Side-chain recognition between a nanobody and the Reyvirus tail terminator

The target is the tail terminator of Reyvirus, or possibly one domain of it: MSPTLAKQLATAQAEVARIERLMASDNYPVGTVVVPDLHADQVVIRKVRMVHDMYSFPSVPTSSYPVWVVQWLDFSCKSFPSLAAAMDSEFRGLDFTVIHEPSLEIPF

The starting binder is a 113-residue nanobody: QVQLVESGGGLVQPGRSLRLSCAASGYTGYIGYMAWYRQAPGKQRELVASIYSDGDTDYADSVKGRFTISRDNGKNTVYLQMNSLKPEDTAVYYCNVRNSDYWGQGTQVTVSS

Predicted complex (target, then binder):
Amino acid sequence: MSPTLAKQLATAQAEVARIERLMASDNYPVGTVVVPDLHADQVVIRKVRMVHDMYSFPSVPTSSYPVWVVQWLDFSCKSFPSLAAAMDSEFRGLDFTVIHEPSLEIPF
Amino acid sequence: QVQLVESGGGLVQPGRSLRLSCAASGYTGYIGYMAWYRQAPGKQRELVASIYSDGDTDYADSVKGRFTISRDNGKNTVYLQMNSLKPEDTAVYYCNVRNSDYWGQGTQVTVSS
């Protein structure tokens, strides 16, 4: 099948949008859950707070930082410093869908 | 439950070739990331090559142009074609999937004149 210029442009626009969403994903709050646009029934990717013990200054709060954890049905998991890193490693070229974001929880 | 089985290593002369294979079994779901690492005696395990399901690859500088990683998505199998082997390539070679902390027994590659 030969591509047309219109199809080529739509493909490039979709790729730019995908990259922009990944670059912006640091803004999601802790507790956000996403799935890749393929294989969504096999895995979840969750933004969680990683906690480290504090040793030098007891009056300073426990150190913590956000990470993204890829969690598979076979109980394997792996943490990444960003959603972009997780997607690039395990789901390169795919987009993602947010399935839960804590700031918008509405009881039903 | 999960298994990684590396094979294809051996003793070869410098300049020769070997082809390594790794079979991954027991994994549920998509395996996007596959890689080869190597570890020489007394050294840390180092990344050699990576491959993704879309065919993208990355290589350590020391092996670029000599080694080729490939995969068979239907079999969850990753390969390493090693050409123009050098004594510094001597190591136990391990495959890795999903960046996991699980490792198989590896396969020994020895390049000696």
């Amino acid at each position: 099948m030969s591509p047309t210029l219109a199809k080529q442009l739509a493909t490039a626009q979709a790729e730019v949008a995908r990259i922009e969403r990944l670059m912006a994903s640091d803004n999601y709050p802790v507790g956000t859950v996403v799935v890749p646009d393929l294989h969504a029934d096999q895995v979840v990717i969750r933004k969680v707070r990683m906690v480290h013990d504090m040793y030098s200054f007891p009056s300073v709060p426990t150190s913590s930082y956000p990470v993204w954890v890829v969690q598979w049905l076979d109980f394997s998991c792996k943490s990444f410093p960003s959603l972009a890193a997780a997607m690039d490693s395990e789901f390169r070229g795919l987009d993602f869908t947010v399935i839960h974001e804590p700031s918008l929880e509405i009881p039903f | 439950q999960v298994q990684l089985v590396e094979s294809g290593g051996g003793l070869v002369q410098p300049g020769r070739s070997l082809r390594l294979s790794c079979a991954a079994s027991g994994y549920t779901g998509y395996i996007g990331y596959m890689a080869w690492y190597r570890q020489a005696p007394g050294k840390q395990r180092e990344l050699v090559a990576s491959i993704y399901s879309d065919g993208d690859t990355d290589y350590a500088d020391s092996v670029k142009g000599r080694f080729t990683i490939s995969r068979d998505n239907g079999k969850n199998t990753v390969y390493l074609q090693m050409n123009s082997l050098k004594p510094e390539d001597t190591a136990v070679y391990y495959c890795n999937v999903r960046n996991s902390d699980y490792w198989g027994q590896g396969t020994q590659v020895t390049v000696s004149s």

Residues are numbered sequentially along each chain, not by an antibody scheme. All structures and effects described here are computed, and none rests on a binding measurement.

The target site combines strand residues (Trp72, Ser76, Lys78), a helical stretch (Asp88, Ser89, Glu90) and loops bearing His39, Gln42, Leu73, Asp74 and Phe91 through Leu94. The nanobody's CDR1 meets target Leu73 and Asp74 through Thr28, and His39, Gln42 and Phe91 through Tyr30. In CDR2, Tyr52, Asp54 and Asp56 gather around target Arg92. CDR3 places Arg98 against target Trp72, Asp74 and Ser76, and Asn99 against Lys78, Ser89 and Glu90. Each mutant is built on and compared with the baseline, the best design so far.

1. T28H/Y30F/G32R/N99R is predicted to be strongly deleterious. In the baseline, Thr28 and Tyr30 make backbone-mediated hydrogen bonds with target Asp74 and Gln42, Gly32 grazes Ser89 and Glu90, and Asn99 bonds to Lys78, Ser89 and Glu90. The mutant has no reliable docked position, and the four mutations cannot be judged separately.

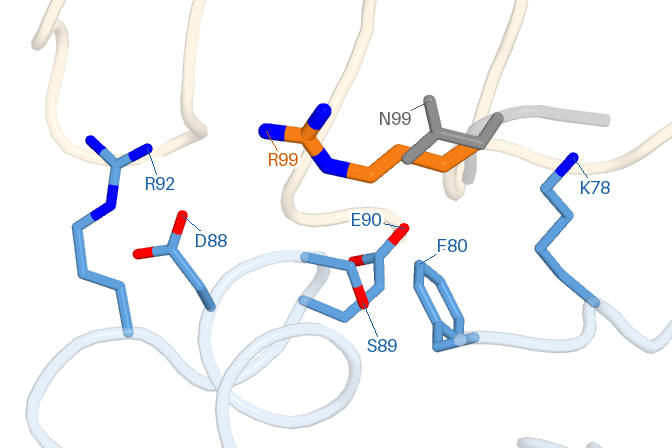
N99R near target Lys78, Ser89 and Glu90, with the old side chain gray, the new one orange and target residues blue. Each close-up shows one of several predicted models, with close polar atoms joined by dashes; only those that persist from model to model count as bonds in the text.

2. With G32L/D54S/D58W/R98Y, predicted affinity is much lower, and the model settles on no binding mode. Tyrosine cannot reproduce the salt bridge from Arg98 to target Asp74, and leucine adds bulk where Gly32 lies close to the target. Either may matter, as may the two CDR2 mutations.

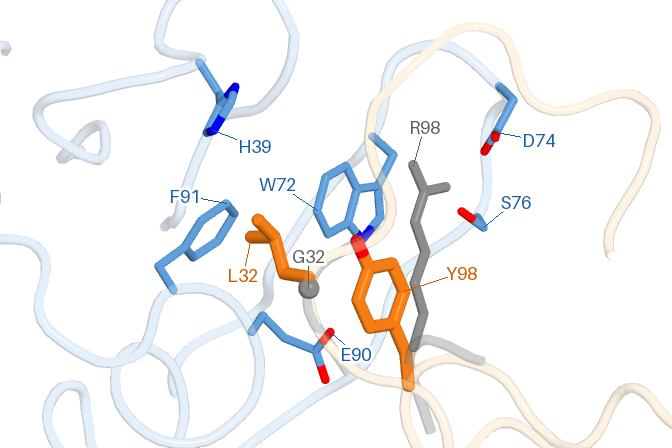
R98Y and G32L laid onto the baseline pose, near target His39, Trp72, Asp74, Ser76 and Glu90.

3. D56S is predicted to boost binding. The salt bridge from this CDR2 position to target Arg92 gives way to a serine hydrogen bond. With Asp54 already nearby, a second carboxylate may not repay the cost of shedding its water. Ser56 enters the baseline.

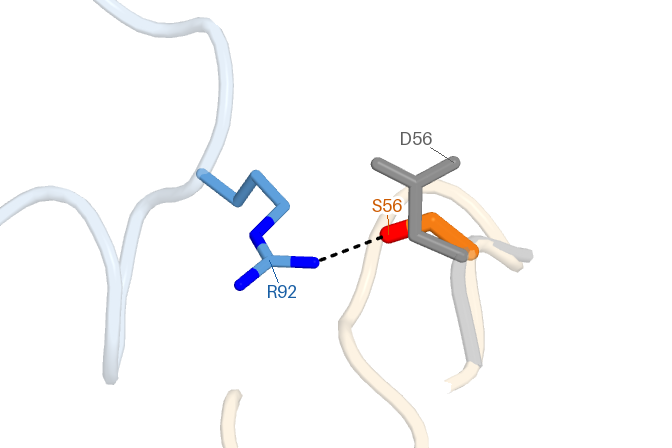
D56S beside target Arg92.

4. Y52P is expected to reduce affinity. Tyr52 lies against target Ser89 and Arg92 and hydrogen-bonds to the latter, whereas proline keeps only the packing with Arg92. The shorter reach and missing hydroxyl probably account for the loss.

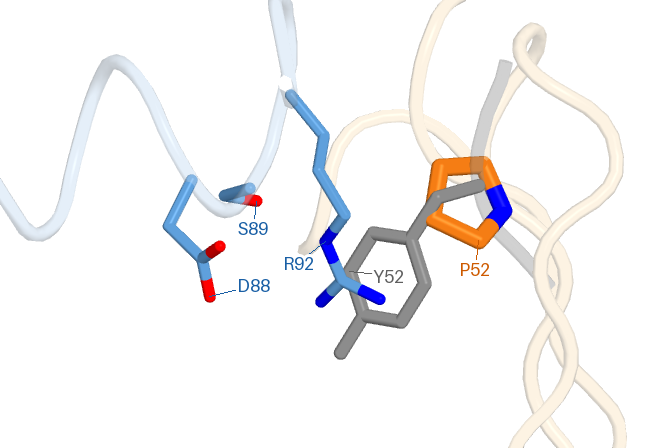
Y52P with target Asp88, Ser89 and Arg92.

5. Predicted affinity is far lower for D54Y. Asp54 rests against target Arg92, but with tyrosine the complex cannot be placed with confidence. The large ring may not fit this part of the CDR2 interface.

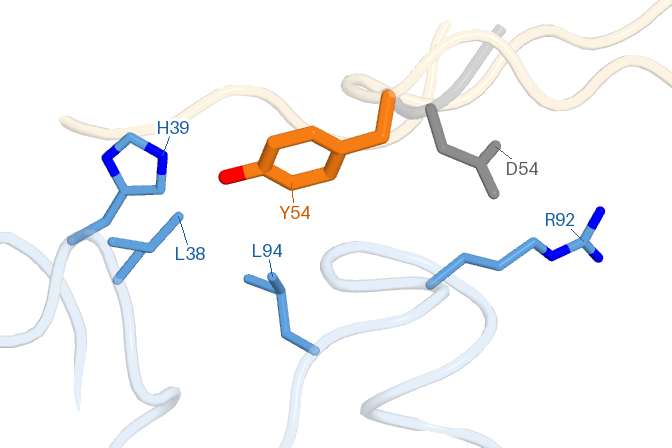
D54Y with target Leu38, His39, Arg92 and Leu94.

6. S56F is predicted to diminish binding. Phenylalanine packs against target Arg92 in place of the serine hydrogen bond, and the binder's Asp54 gains a salt bridge to that arginine. These contacts do not obviously explain the decline, although the ring may be too bulky for the position.

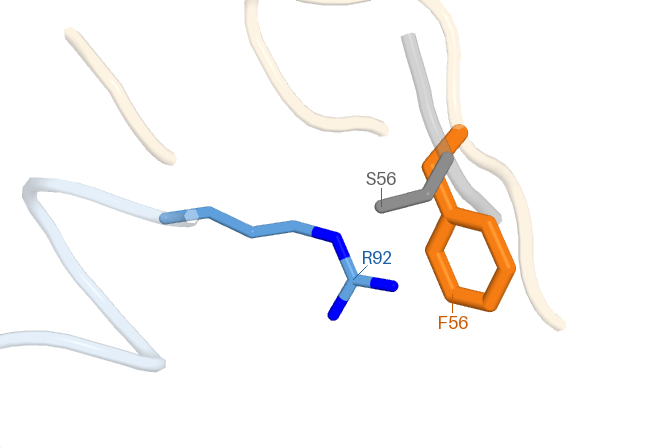
S56F beside target Arg92.

7. S56R is expected to reduce affinity sharply, and it yields no dependable complex. A small hydrogen-bonding partner of target Arg92 becomes a long, positively charged side chain, so repulsion between the two arginines is a likely cause.

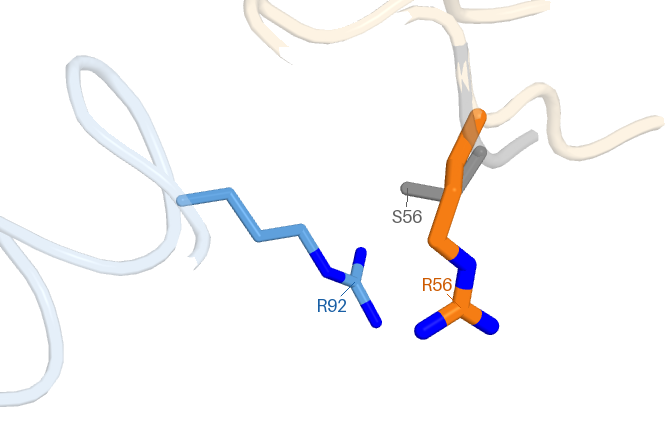
S56R beside target Arg92.

8. Y30L/D54N/S56V/N99H is predicted to be beneficial, and the nanobody shifts on the target. Leu30 gives up tyrosine's contacts with target Gln42 and Phe91 but packs against His39 and forms a backbone-mediated hydrogen bond with it. Asn54 bonds to the backbone of target Arg92 and touches Leu94, while Val56 lies against Arg92. His99 leaves target Lys78, resting on Ser89 and bonding to Glu90. Among unchanged binder residues, Thr28 releases target Asp74, and Tyr52 gains packing with Glu90 and hydrogen bonds to the backbone of Asp88 and Ser89. This closer fit to the helix may underlie the gain, but the comparison credits no single mutation. All four are carried forward.

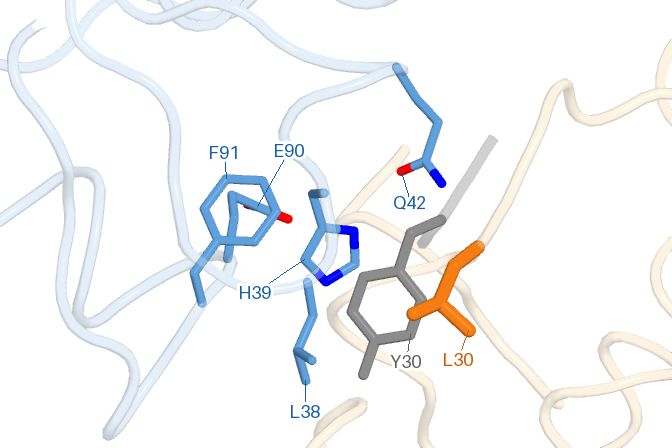
Y30L with target Leu38, His39, Gln42, Glu90 and Phe91.

9. The reversion N54D is predicted to be highly deleterious. Aspartate forms a salt bridge with target Arg92 but loses the bond to its backbone and the contact with Leu94. The pose shifts: binder Thr28 returns to target Asp74, while Leu30 loses its hydrogen bond to His39 and Tyr52 its bonds to the helix backbone. An amide can donate a hydrogen bond to a backbone carbonyl and a carboxylate cannot, which may be why Asn54 supports this baseline's pose.

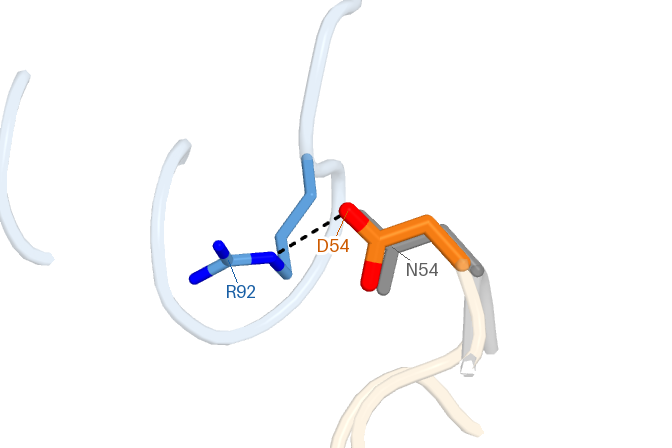
N54D beside target Arg92, with the old binder laid onto the new pose.

10. D58N is predicted to diminish binding greatly, leaving the docking uncertain. Asp58 in CDR2 only brushes target Arg92, so direct contacts do not explain the effect. Its negative charge may help at longer range.

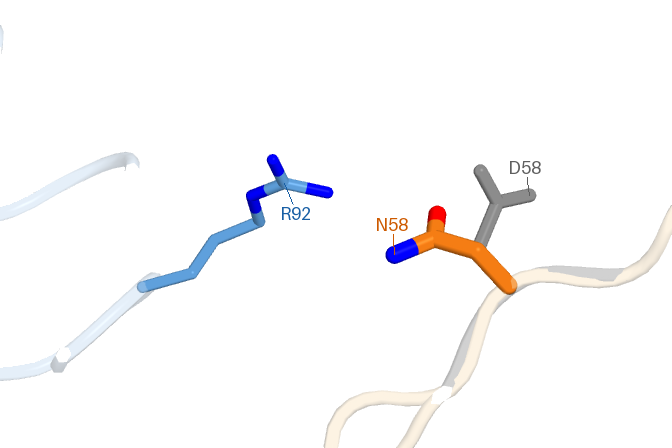
D58N laid onto the baseline pose, near target Arg92.

11. For L30Y/G32T/S53T/R98I, predicted affinity is much lower and no convincing complex emerges. In the baseline, Leu30 and Ser53 both hydrogen-bond with target His39, and Gly32 lies close by, so added bulk could crowd this region. Isoleucine also cannot make Arg98's polar contacts with target Asp74 and Ser76. The share of each mutation is unresolved.

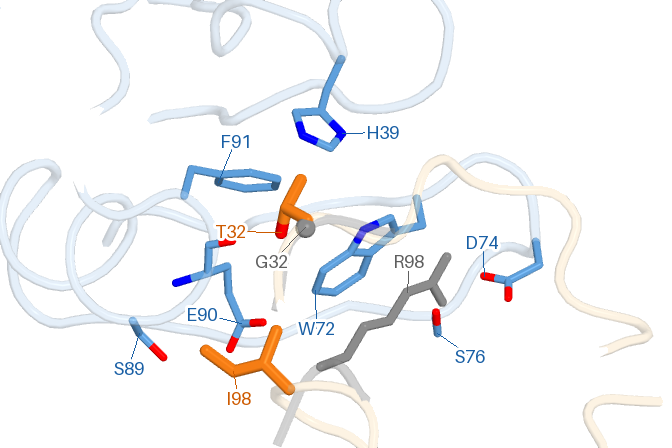
R98I and G32T laid onto the baseline pose, near target His39, Trp72, Asp74, Ser76 and Glu90.

12. T28Q/L30T/N54Q/R98Q is expected to reduce affinity severely, with no well-defined pose. Thr28 has little contact to lose, but the other three residues engage target His39, Arg92 and Asp74, respectively. Glutamine keeps the amide at position 54 while lengthening it, and stays polar at 98 while dropping the charge. Similar chemistry may not suffice at these positions.

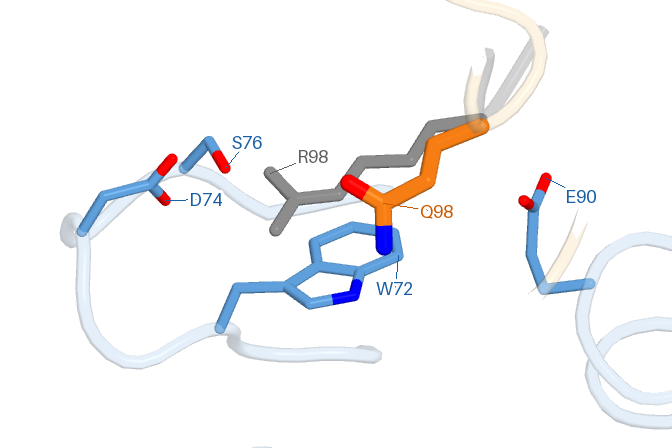
R98Q laid onto the baseline pose, near target Trp72, Asp74, Ser76 and Glu90.

13. Y52S is predicted to be strongly deleterious, and the nanobody finds no reliable placement. Tyr52 now packs along target Ser89 through Arg92 and hydrogen-bonds to Arg92 and the backbone of Asp88 and Ser89. Serine retains a hydroxyl but probably cannot carry it far enough.

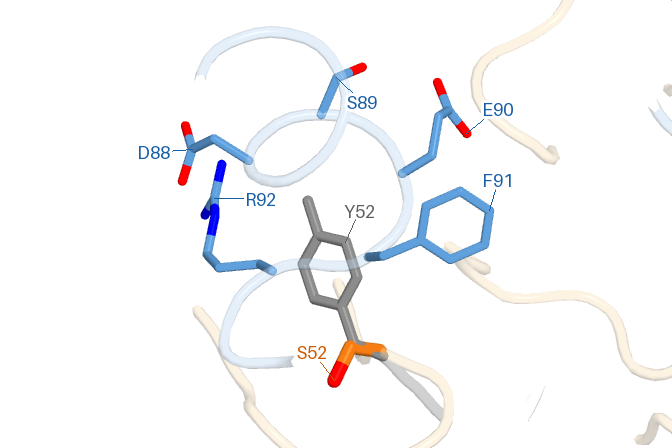
Y52S laid onto the baseline pose, near target Asp88 through Arg92.

14. With Y52A, predicted affinity is again far lower and the binding mode is unresolved. Alanine offers neither the ring nor the hydroxyl that meet target Asp88 through Arg92. Together with the proline and serine mutants, this suggests that the position needs tyrosine's size and reach.

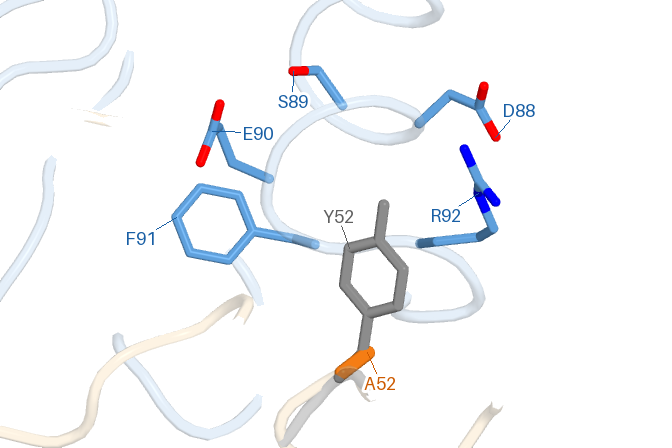
Y52A laid onto the baseline pose, near target Asp88 through Arg92.

15. I31V is predicted to be about neutral. Both side chains at this CDR1 position make only glancing contact with target His39, so the missing methyl group appears to matter little. The baseline keeps Ile31.

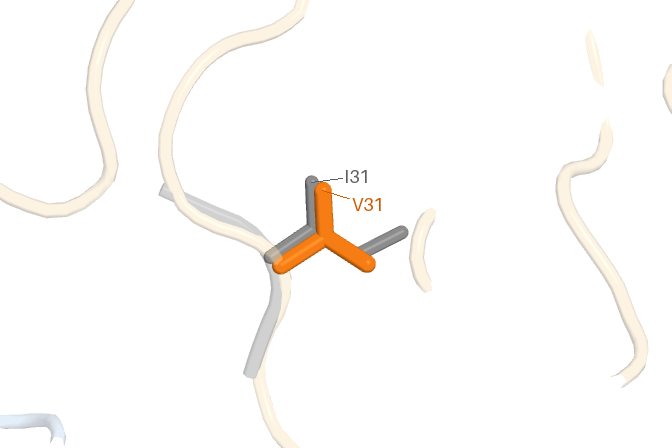
I31V, with no target residue close enough to be drawn.

16. L30Y/Y33L/R98Y/H99Y is predicted to diminish binding markedly, and no pose is credible. It replaces both CDR3 anchors, Arg98 at target Asp74 and His99 at Glu90, along with Leu30 at His39 and the lightly engaged Tyr33. Loss of the salt bridge is one plausible cause among several.

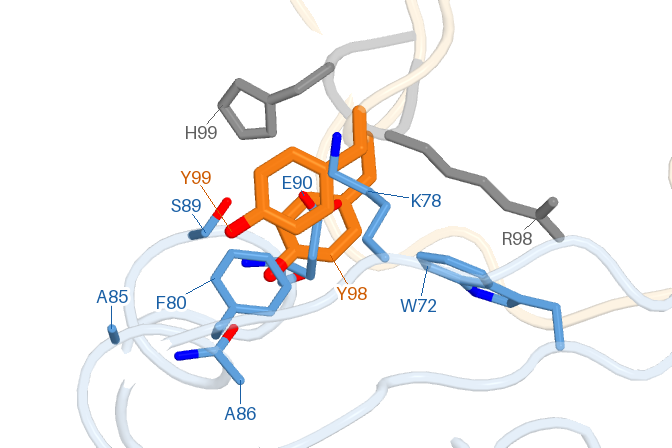
R98Y and H99Y laid onto the baseline pose, near target Trp72, Lys78, Phe80, Ser89 and Glu90.

17. Predicted affinity is lower for L30Y/N54D/V56D/H99R, which amounts to the starting design with arginine at 99. The pose shifts and earlier contacts return: Tyr30 with target Gln42 and Phe91, Asp54 and Asp56 with Arg92, and Thr28 with Asp74. Arg99 lies along target Lys78, Phe80 and Ser89, and Tyr30 and Tyr33 add backbone-mediated bonds with Trp72 and Glu90. However, Tyr52 loses its packing with target Glu90 and its bonds to the helix backbone, which may outweigh these gains. Since this mutant still docks, N99R alone is unlikely to explain the result for mutant 1.

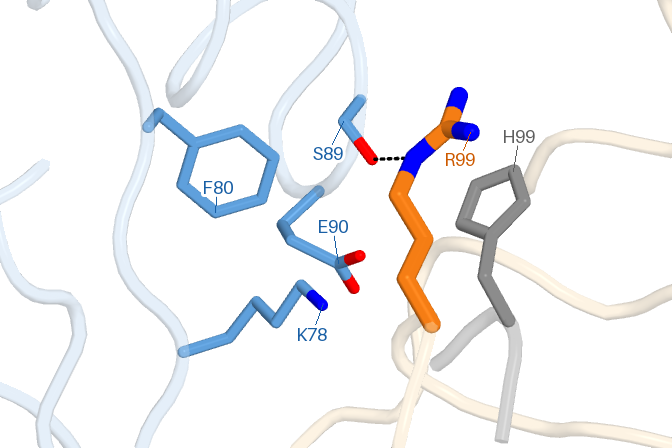
H99R with target Lys78, Phe80, Ser89 and Glu90.

18. I31T/Y33F/S53V/D58S is expected to reduce affinity substantially, and the model cannot position it reliably. Valine lacks the hydroxyl with which Ser53 can bond to target His39, while Ile31, Tyr33 and Asp58 have only marginal contacts. Removal of the Asp58 charge may contribute, as mutant 10 suggests.

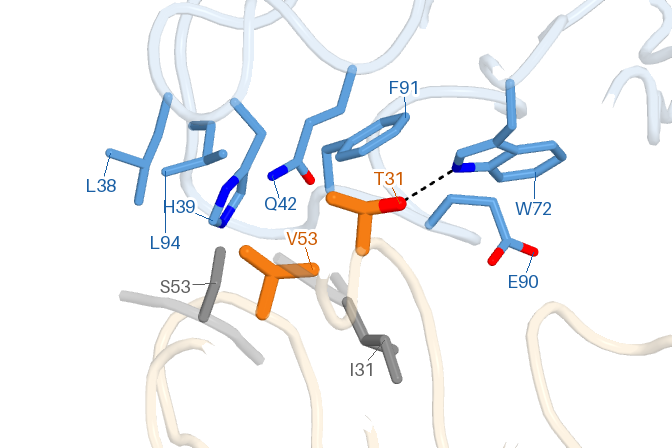
S53V and I31T laid onto the baseline pose, near target Leu38, His39, Gln42 and Phe91.

The best design overall is mutant 8, which differs from the start by Y30L/D54N/D56V/N99H. Its predicted affinity is much higher than that of the starting nanobody, and its interface is modelled with moderate confidence.

Its sequence is: QVQLVESGGGLVQPGRSLRLSCAASGYTGLIGYMAWYRQAPGKQRELVASIYSNGVTDYADSVKGRFTISRDNGKNTVYLQMNSLKPEDTAVYYCNVRHSDYWGQGTQVTVSS

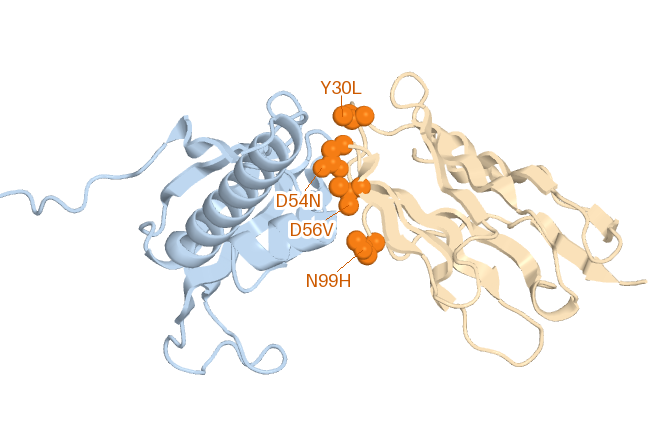
The final complex, with the target pale blue, the binder pale orange and side chains that differ from the start as orange spheres.

Against this target, the predictions favor a CDR2 fitted closely to the stretch from Asp88 to Leu94. Single mutations support tyrosine at binder position 52, spanning the helix and Arg92, a neutral amide at 54 to bond with the Arg92 backbone, and aspartate at 58, despite its slight contact. Position 56 appears to suit a small, uncharged residue such as serine or valine.

The remaining preferences rest on combined mutations and are less certain. The favored design addresses target His39 with Leu30 and Ser53, Trp72, Asp74 and Ser76 with Arg98, and Ser89 and Glu90 with His99. Every mutant that replaces Arg98 or enlarges Gly32 is predicted to fare far worse, though always alongside other mutations.

The predictions argue against shrinking Tyr52, placing a bulky ring at 54 or 56, or facing target Arg92 with another arginine. They also give no automatic reward for a salt bridge to Arg92, favoring instead the pose in which the binder hydrogen-bonds to the target's backbone.